# Fitting a minibinder to an Alkalinema S1 peptidase

The surface this binder covers has a hydrophobic N-terminal helix, an exposed stretch of backbone available for strand pairing, and an acidic loop near a polar one. It belongs to Peptidase S1 from an unclassified Alkalinema, and the sequence may be just one domain of that protein.

Target: MIFKVFSQNFPRIHPAILPLGLCLSSWVSLSFPAQAQSMFEDATLNPGFTSTELRGLSGGNTTLKSIAGRSETATGSCLGYTDADPDHTLKLNTAFGYLRLQVNSNIDTTMVVRGPGGTWCNDDFNDRNAGIEGEWQPGDYRVWIGNHSRNQTAPYTLKVTTQR

The 76-residue starting minibinder: EKFFKLSKEEFQKVLSFLKKNKNNFKLKFLSPGESSFPAGFFVFRVDLDDDDDRYIEFGEDPDGKGFYFRFYEKKQ

Folding the sequences together gives this model.
């Protein structure tokens, strides 16, 4: 049902030919200060930055190997699948003596980062989730989050932190 | 307010479709207080309008075995 609605209508502008729960509309108009966070957001890291969390969906049809242009890097192997477009872009306005990118997801994840100084891949930072840490020079970094299986997709959070 | 159940395969296809078309959707994670799903569910939404009037919430139970969605439309 839901898949059919998406696939029939979504190449363009979509419609919501969806069952309506009229009893819900008044509750949702009562918003709180807390708000949903968008997926696939970018971040700018200025001097004094400590920590943030980004969000997205892992996986796709493009190999991490092809995105990285290699099968291994100093931080690990370039395994799995993601989309061709990066999930996040990080702009570092200063060098960080320590910065850690760490994925949290219910499935095994993989990661590739491209930016100043090269390419970094990882698939096993702790147990099942990918991560990359160390010294980072200033500049723009692109981040892709993947999975070991083609077309597998799962929600994730990506912690970006200077805290060891 | 009726939850519709998805199989694991259907849920994976929805997620793959949303990721493949991420530039065409507004996808948001929800905090526990922002969702109609019970606490502990992994919850996100797809906004169908630019002004948050209509959206679909998706929820995965904490065991990763139950997958659901429901619709919201703001009353005029």
């Amino acid at each position: 049902m839901i898949f059919k609605v998406f696939s029939q209508n979504f190449p363009r502008i979509h419609p919501a030919i969806l069952p309506l729960g009229l009893c819900l509309s008044s509750w949702v108009s009562l918003s709180f200060p807390a708000q949903a966070q968008s997926m696939f957001e970018d971040a700018t890291l200025n001097p004094g930055f400590t920590s943030t969390e980004l969000r997205g969906l892992s996986g796709g049809n493009t190999t991490l190997k092809s995105i990285a242009g290699r099968s291994e890097t100093a931080t690990g192997s370039c395994l799995g699948y993601t989309d061709a477009d990066p999930d996040h872009t990080l702009k570092l306005n200063t060098a960080f003596g320590y910065l850690r990118l760490q994925v949290n997801s219910n499935i095994d994840t993989t990661m590739v980062v491209r930016g100043p100084g090269g390419t970094w891949c990882n698939d096993d930072f702790n147990d099942r989730n990918a991560g990359i840490e160390g010294e980072w020079q200033p500049g723009d970094y692109r981040v892709w989050i993947g999975n070991h299986s083609r077309n597998q997709t799962a929600p994730y959070t990506l912690k970006v932190t200077t805290q060891r | 307010e009726k939850f519709f159940k998805l199989s694991k395969e259907e849920f994976q296809k929805v997620l793959s479709f949303l990721k493949k078309n991420k530039n065409n959707f507004k996808l948001k994670f929800l905090s526990p207080g922002e969702s109609s799903f019970p606490a502990g569910f992994f919850v996100f939404r797809v906004d169908l309008d630019d002004d948050d009037d209509r959206y679909i919430e998706f929820g995965e139970d904490p065991d990763g075995k139950g997958f659901y969605f429901r619709f919201y439309e703001k009353k005029q």

All structures and outcomes here are predictions, and none has been tested experimentally. Each mutant is built from, and compared with, the best binder so far, called the current lead.

## Loops and strands around the interface

Changing glutamate 34 to valine, phenylalanine 58 to methionine and glutamate 73 to aspartate scores about level with the starting design, which stays the current lead. Binder Glu34 hydrogen bonds to the backbone of target Gln35 and Ala36, and binder Phe58 rests against target Ile2 and Phe6. Their replacements keep neither interaction, though new hydrogen bonds from binder Lys19 may compensate.

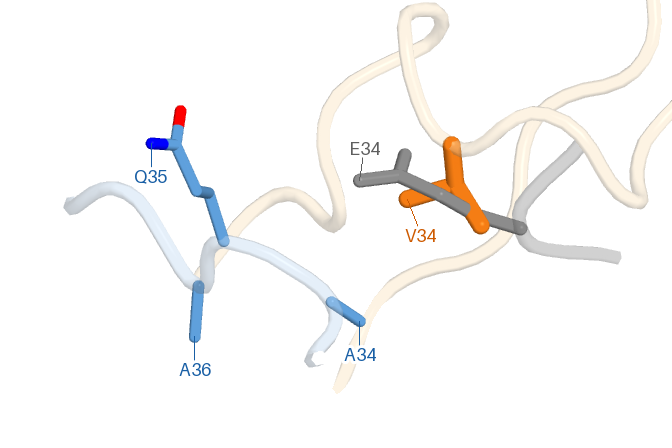
Glutamate 34 to valine near target Ala34, Gln35 and Ala36, with the old side chain gray, the new one orange and target residues blue. In every panel, a dashed line is a polar contact in that particular model; the description keeps to bonds found in a majority of the models.

Lysine 5 to arginine is predicted to strengthen binding and becomes the current lead. Neither side chain holds a lasting contact with the target. The binder shifts and its Ser16 loses a hydrogen bond to target Asn151, so the contacts do not explain the gain.

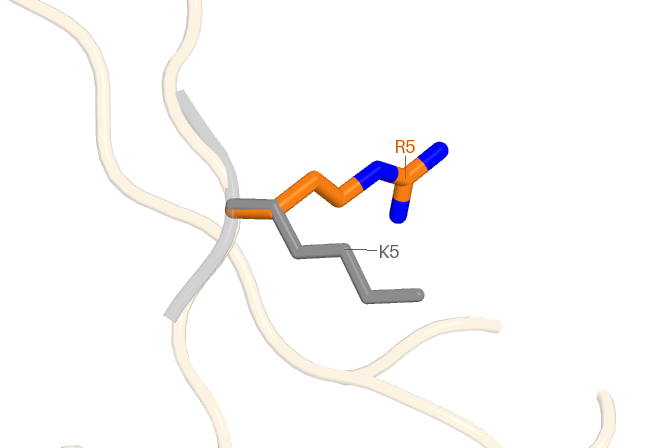
Lysine 5 to arginine, with no target residue close enough to draw.

Aspartate 47 to asparagine scores below the current lead. The aspartate only grazes target Phe10, and the asparagine has no steady partner. Removing the charge might affect the binder itself, but the interface offers no clear cause.

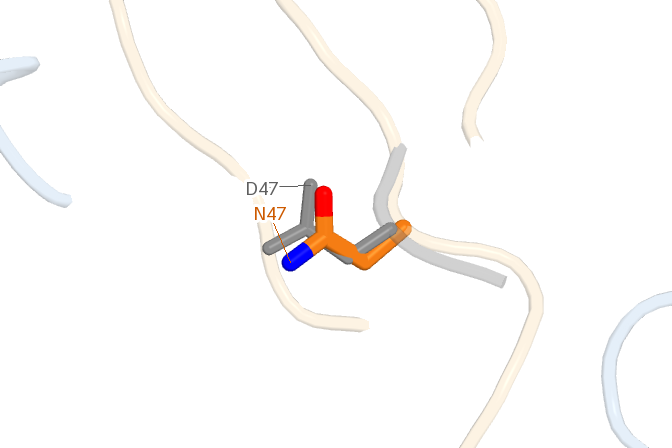
Aspartate 47 to asparagine, with no target residue in drawing range.

## The helix and the residues around it

Leucine 18 to isoleucine, lysine 19 to tyrosine and lysine 22 to arginine together are predicted to destabilize the complex severely. In the current lead, Leu18 lies against target Phe6, while both lysines touch target Phe40 and form salt bridges with target Asp83 and Asp87. The mutant cannot be placed reliably. Losing a positive charge beside those aspartates is a plausible cause, although no edit is tested alone.

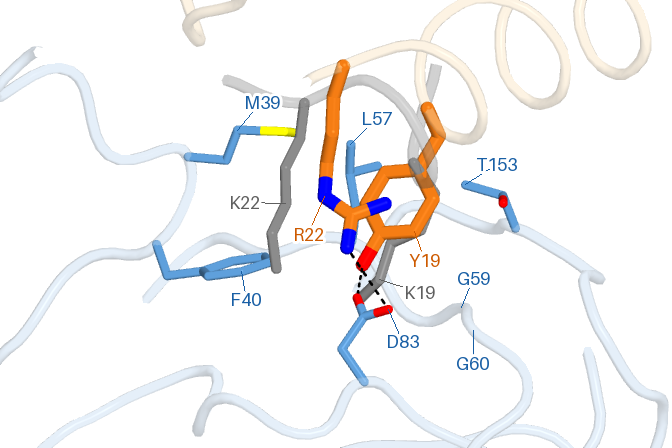
Lysine 19 to tyrosine and lysine 22 to arginine, near target Phe40, Leu57 and Asp83.

Phenylalanine 69 to glutamine leaves predicted binding about unchanged and is not kept. The ring's contacts with target Met1 and Ile2 disappear and glutamine forms no lasting ones, which suggests this packing is dispensable.

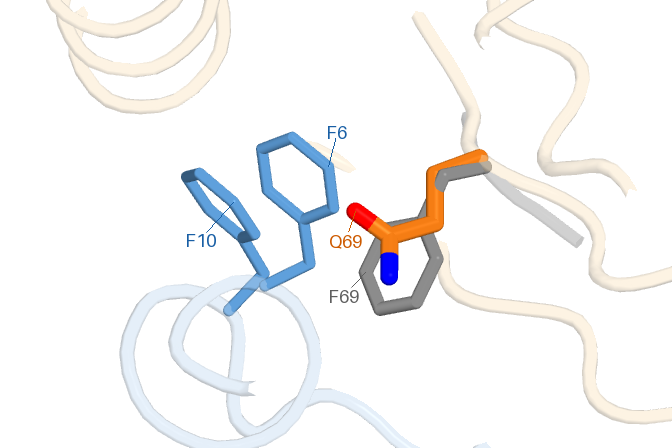
Phenylalanine 69 to glutamine, shown with target Phe6 and Phe10.

With phenylalanine 4 to tyrosine and lysine 22 to glutamate, the mutant is expected to be a much weaker binder. No dependable bound arrangement emerges. In the current lead, Phe4 touches target Met1, and Lys22 pairs with target Asp83 and Asp87. Glutamate would put a negative charge against two others, making it the likelier culprit.

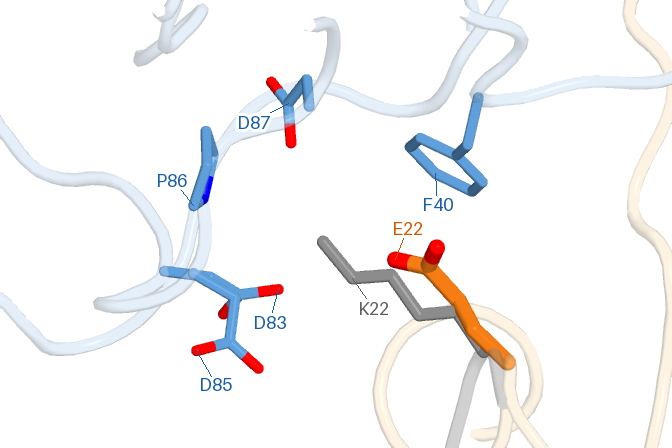
Lysine 22 to glutamate beside target Phe40, Asp83, Asp85 and Asp87.

## The strand edge and the target's N-terminal region

Glutamate 34 to alanine makes little difference to the score, so the current lead stands. Binder Glu34 already lacks a steady target contact in this lead, and alanine makes none either.

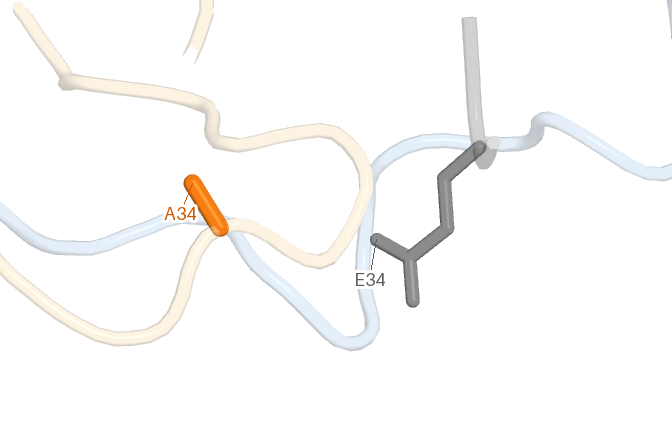
Glutamate 34 to alanine, with no target residue near enough to show.

Phenylalanine 41 to serine with phenylalanine 69 to tyrosine also scores on a par with the current lead and is set aside. Binder position 41 has no regular partner in either form. The ring at 69 leaves target Met1 and Ile2 for target Ile13 and gains a hydrogen bond to the backbone of target Arg12, apparently an even trade.

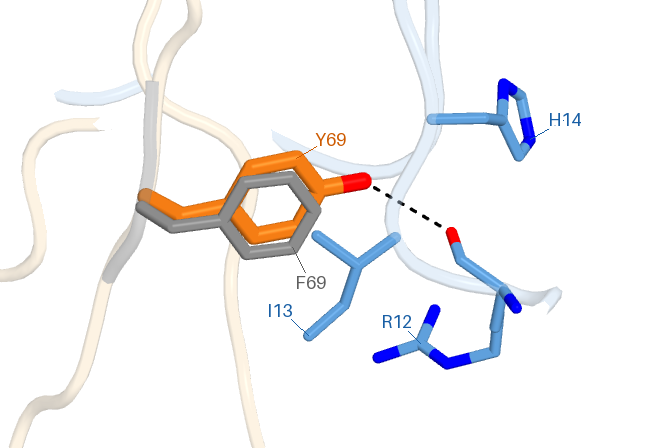
Phenylalanine 69 to tyrosine near target Arg12, Ile13 and His14.

The mutant combining leucine 30 to alanine, serine 35 to aspartate and aspartate 47 to arginine is inferior by the score. Binder Leu30 covers target Phe32 and Ala36, whereas alanine reaches only Ala36. The other two positions hardly engage the target before or after. Reduced packing may contribute, as may losing Asp47, whose earlier replacement is also unfavorable.

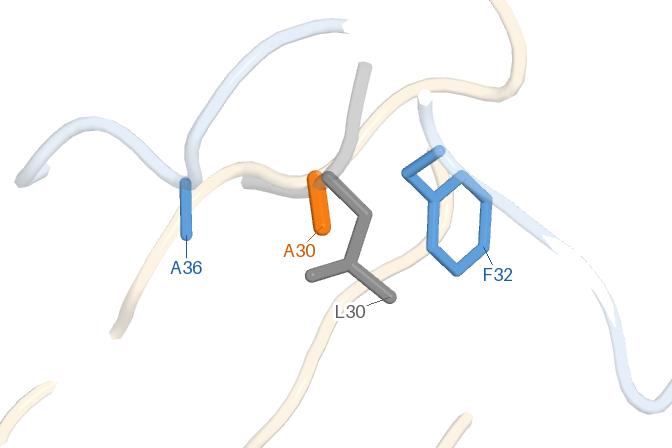
Leucine 30 to alanine beside target Phe32 and Ala36.

Glutamine 12 to serine, lysine 28 to valine and leucine 48 to serine are together predicted to weaken binding. Binder position 12 loses its hydrogen bond to the backbone of target Thr153, position 28 lets go of target Gln37 and Ser38, and position 48 leaves target Asn9 and Phe10. All three side chains get shorter, so lost reach is a reasonable reading, though the cost cannot be divided among them.

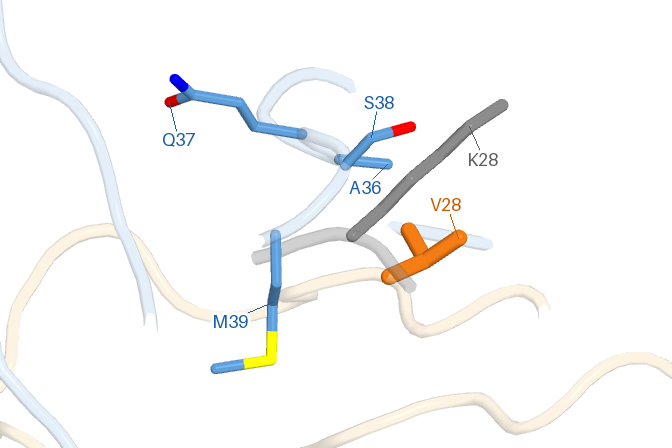
Lysine 28 to valine alongside target Ala36 through Met39.

Changing leucine 18 to histidine, phenylalanine 41 to isoleucine and arginine 54 to leucine scores far below the current lead. The mutant's position on the target is too uncertain to interpret. Of the original residues, only binder Leu18 makes a firm contact, with target Phe6. A polar imidazole probably suits that oily spot poorly, but the other edits could contribute.

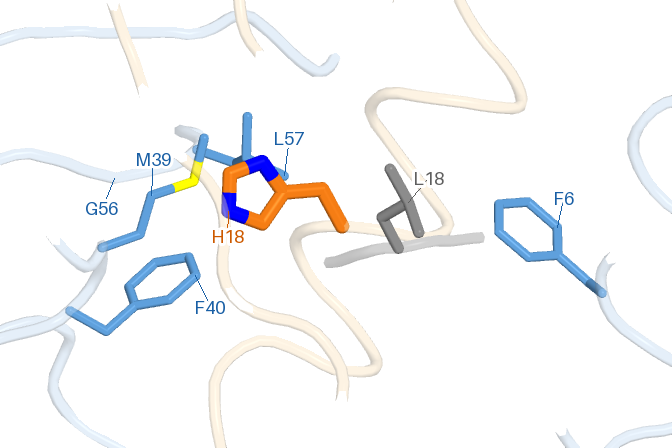
Leucine 18 to histidine among target Phe6, Met39, Phe40 and Leu57.

## The acidic loop and its neighborhood

Asparagine 23 to lysine, serine 31 to asparagine and phenylalanine 69 to tyrosine are predicted to stabilize the complex, and all three enter the current lead. Binder Asn23 has no steady partner, but Lys23 forms a salt bridge with target Asp85, extending the charge pairing along the acidic loop. Binder Asn31 holds no contact, and Tyr69 again reaches target Arg12 and Ile13. Since the earlier mutant with Tyr69 is neutral, the lysine is the most plausible contributor, though it is never isolated.

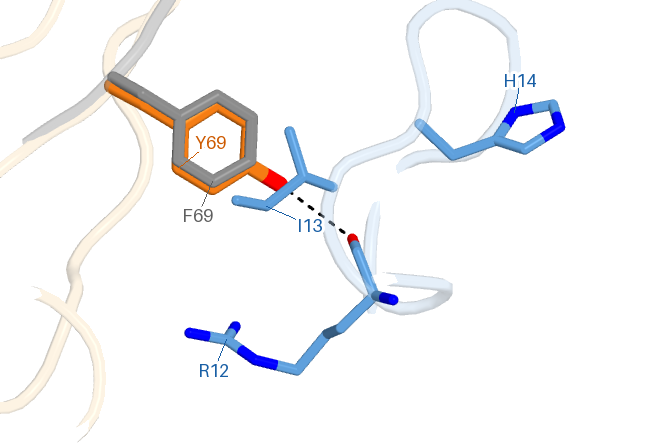
Phenylalanine 69 to tyrosine, drawn with target Arg12, Ile13 and His14.

Phenylalanine 11 to tyrosine plus phenylalanine 42 to threonine is superior by the score, and both edits carry forward. Binder Tyr11 now brushes target Pro155, while Thr42 sits against that proline as the larger ring did. The binder also shifts, and these modest contact changes do not clearly account for the gain.

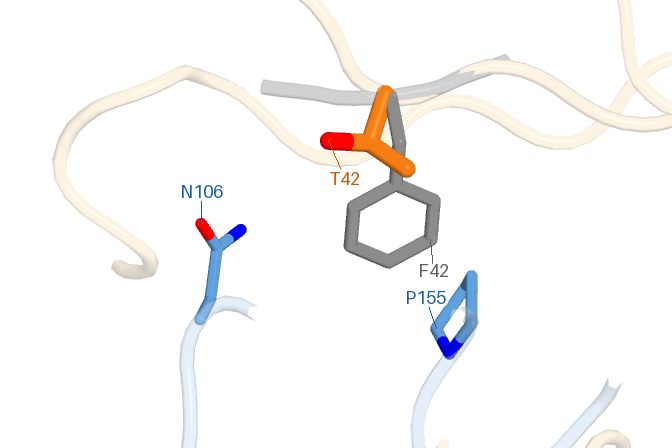
Phenylalanine 42 to threonine near target Asn106 and Pro155.

Phenylalanine 4 to alanine, glutamate 10 to isoleucine and lysine 22 to tyrosine are predicted to weaken binding greatly. The mutant has no trustworthy placement. In the current lead, Phe4 has no steady contact and Glu10 pairs with target Arg12. Binder Lys22 bridges target Asp83 and Asp87 and hydrogen bonds to the backbone of target Asp85 and Pro86. Neutral replacements cannot keep those salt bridges, which likely explains much of the drop.

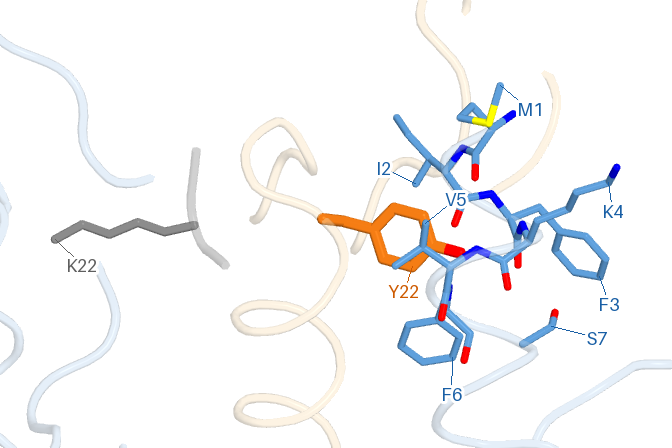
Lysine 22 to tyrosine, overlaid on the earlier pose, with target Met1 through Ser7.

## The polar loop and the Met39 patch

A mutant with serine 16 to aspartate, leucine 27 to methionine and lysine 28 to arginine is expected to be a stronger binder and becomes the current lead. Binder Asp16 keeps serine's hydrogen bond to target Thr153 and swaps one to the backbone of target Asn151 for one to the backbone of Thr153. Binder Met27 preserves the backbone pairing with target Met39 and the packing against Met39 and Phe40. Binder Arg28 touches only target Ser38, where lysine also reached Ala36 and Gln37.

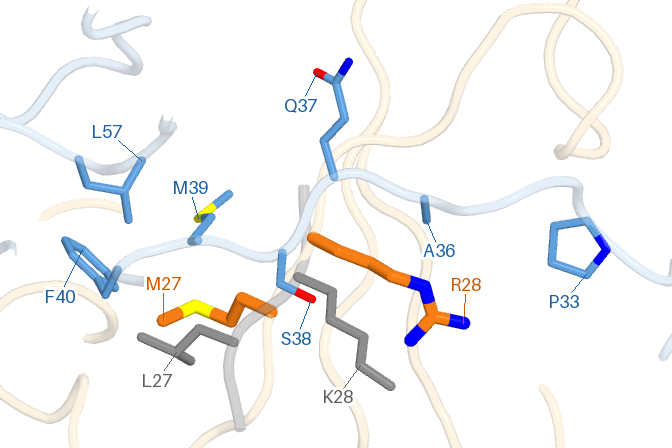
Leucine 27 to methionine and lysine 28 to arginine, near target Ser38, Met39 and Phe40.

Methionine 27 to leucine, a reversal on its own, scores below the current lead, showing that the predictions prefer methionine here. The backbone pairing with target Met39 survives, but contact with target Phe40 is lost. A flexible, unbranched chain may fit better, although leucine does reach Phe40 in other designs, so that contact is not the whole explanation.

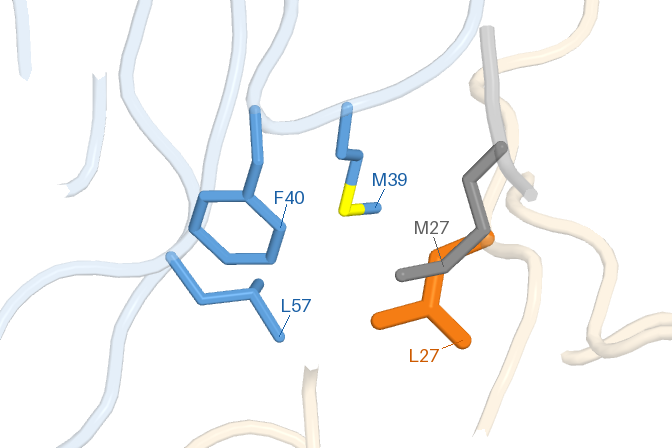
Methionine 27 to leucine beside target Met39, Phe40 and Leu57.

Aspartate 16 to isoleucine, lysine 20 to arginine and leucine 30 to alanine are predicted to destabilize the complex. Binder Ile16 still leans on target Asn151, but its side chain cannot hydrogen bond to target Thr153. The other two positions go from no steady contact to glancing ones, so the lost polar interactions are the likeliest cause.

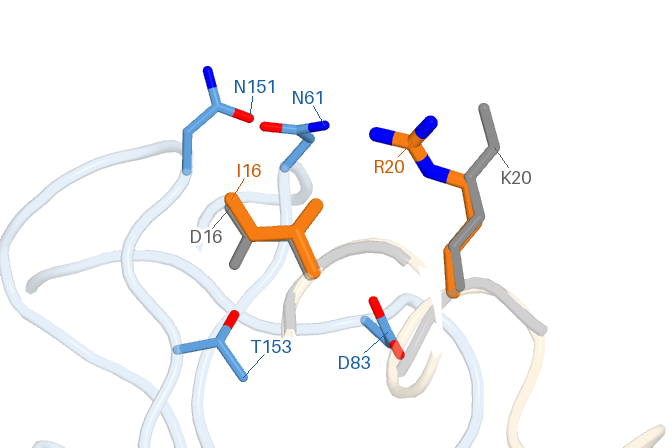
Aspartate 16 to isoleucine and lysine 20 to arginine, with target Asn61, Asp83, Asn151 and Thr153.

Combining aspartate 16 to isoleucine, phenylalanine 25 to leucine and methionine 27 to leucine is likewise inferior by the score. Position 16 again loses its hydrogen bonds to target Thr153. Binder Phe25 nestles against target Phe6 and Phe10, whereas leucine merely skims target Ile2. Binder Leu27 keeps methionine's contacts here, but that edit is unfavorable alone, so any of the three may contribute.

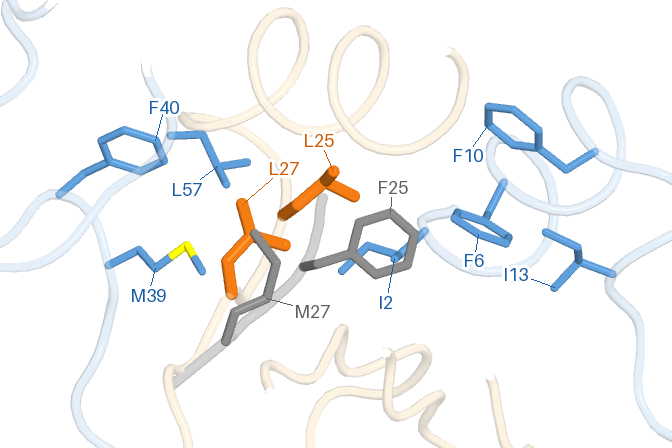
Methionine 27 to leucine and phenylalanine 25 to leucine, near target Phe6, Phe10, Met39 and Phe40.

Phenylalanine 44 to isoleucine scores about the same as the current lead and is not adopted. Both side chains rest on target Met39, suggesting that hydrophobic bulk is enough without an aromatic ring.

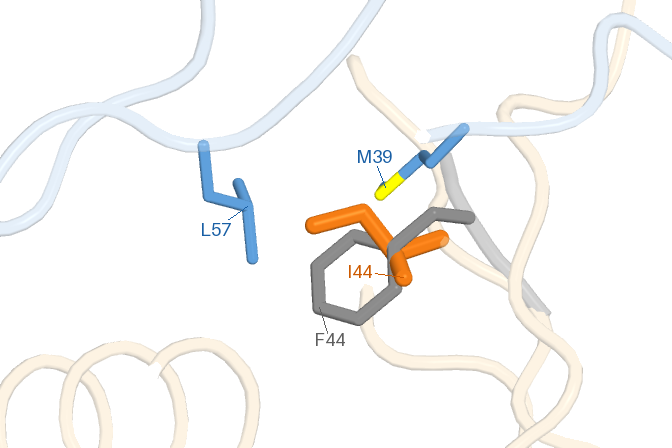
Phenylalanine 44 to isoleucine beside target Met39 and Leu57.

## What this target wants from a binder

The best design overall carries Arg5, Tyr11, Asp16, Lys23, Met27, Arg28, Asn31, Thr42 and Tyr69. It scores far above the starting design, and its interface is predicted with confidence.

Final sequence: EKFFRLSKEEYQKVLDFLKKNKKNFKMRFLNPGESSFPAGFTVFRVDLDDDDDRYIEFGEDPDGKGFYYRFYEKKQ

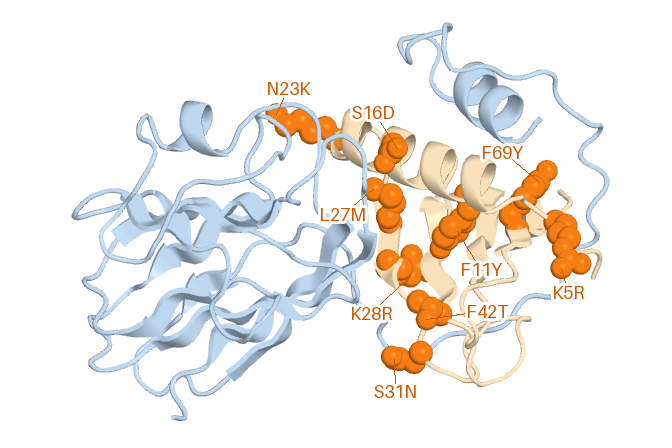
The final complex, with the target pale blue, the binder pale orange and side chains that differ from the start as orange spheres.

Above all, the predictions favor a helix that presents lysines to the acidic loop. Binder Lys19 and Lys22 lay their carbon chains on target Phe40 and pair their charges with target Asp83 and Asp87, while binder Lys23 reaches target Asp85. Earlier in that helix, the favored side chains are hydrogen bond partners for target Thr153, namely Gln12 and Asp16.

The favored design also pairs a strand with the backbone of target Gln37 and Met39 through binder Phe29 and Met27, with methionine preferred over leucine at 27. It surrounds target Phe6 with hydrophobic binder residues, including Phe17, Leu18 and Phe25. Binder positions 34 and 69 look tolerant, and 44 accepts a smaller hydrophobic side chain.

The predictions argue most against disturbing binder Leu18 or Lys22: every severe drop involves at least one of them, though always alongside other edits. They also disfavor replacing binder Asp47, for reasons the contacts leave unclear, and mutants that put isoleucine at 16 or shorten several contacting side chains at once.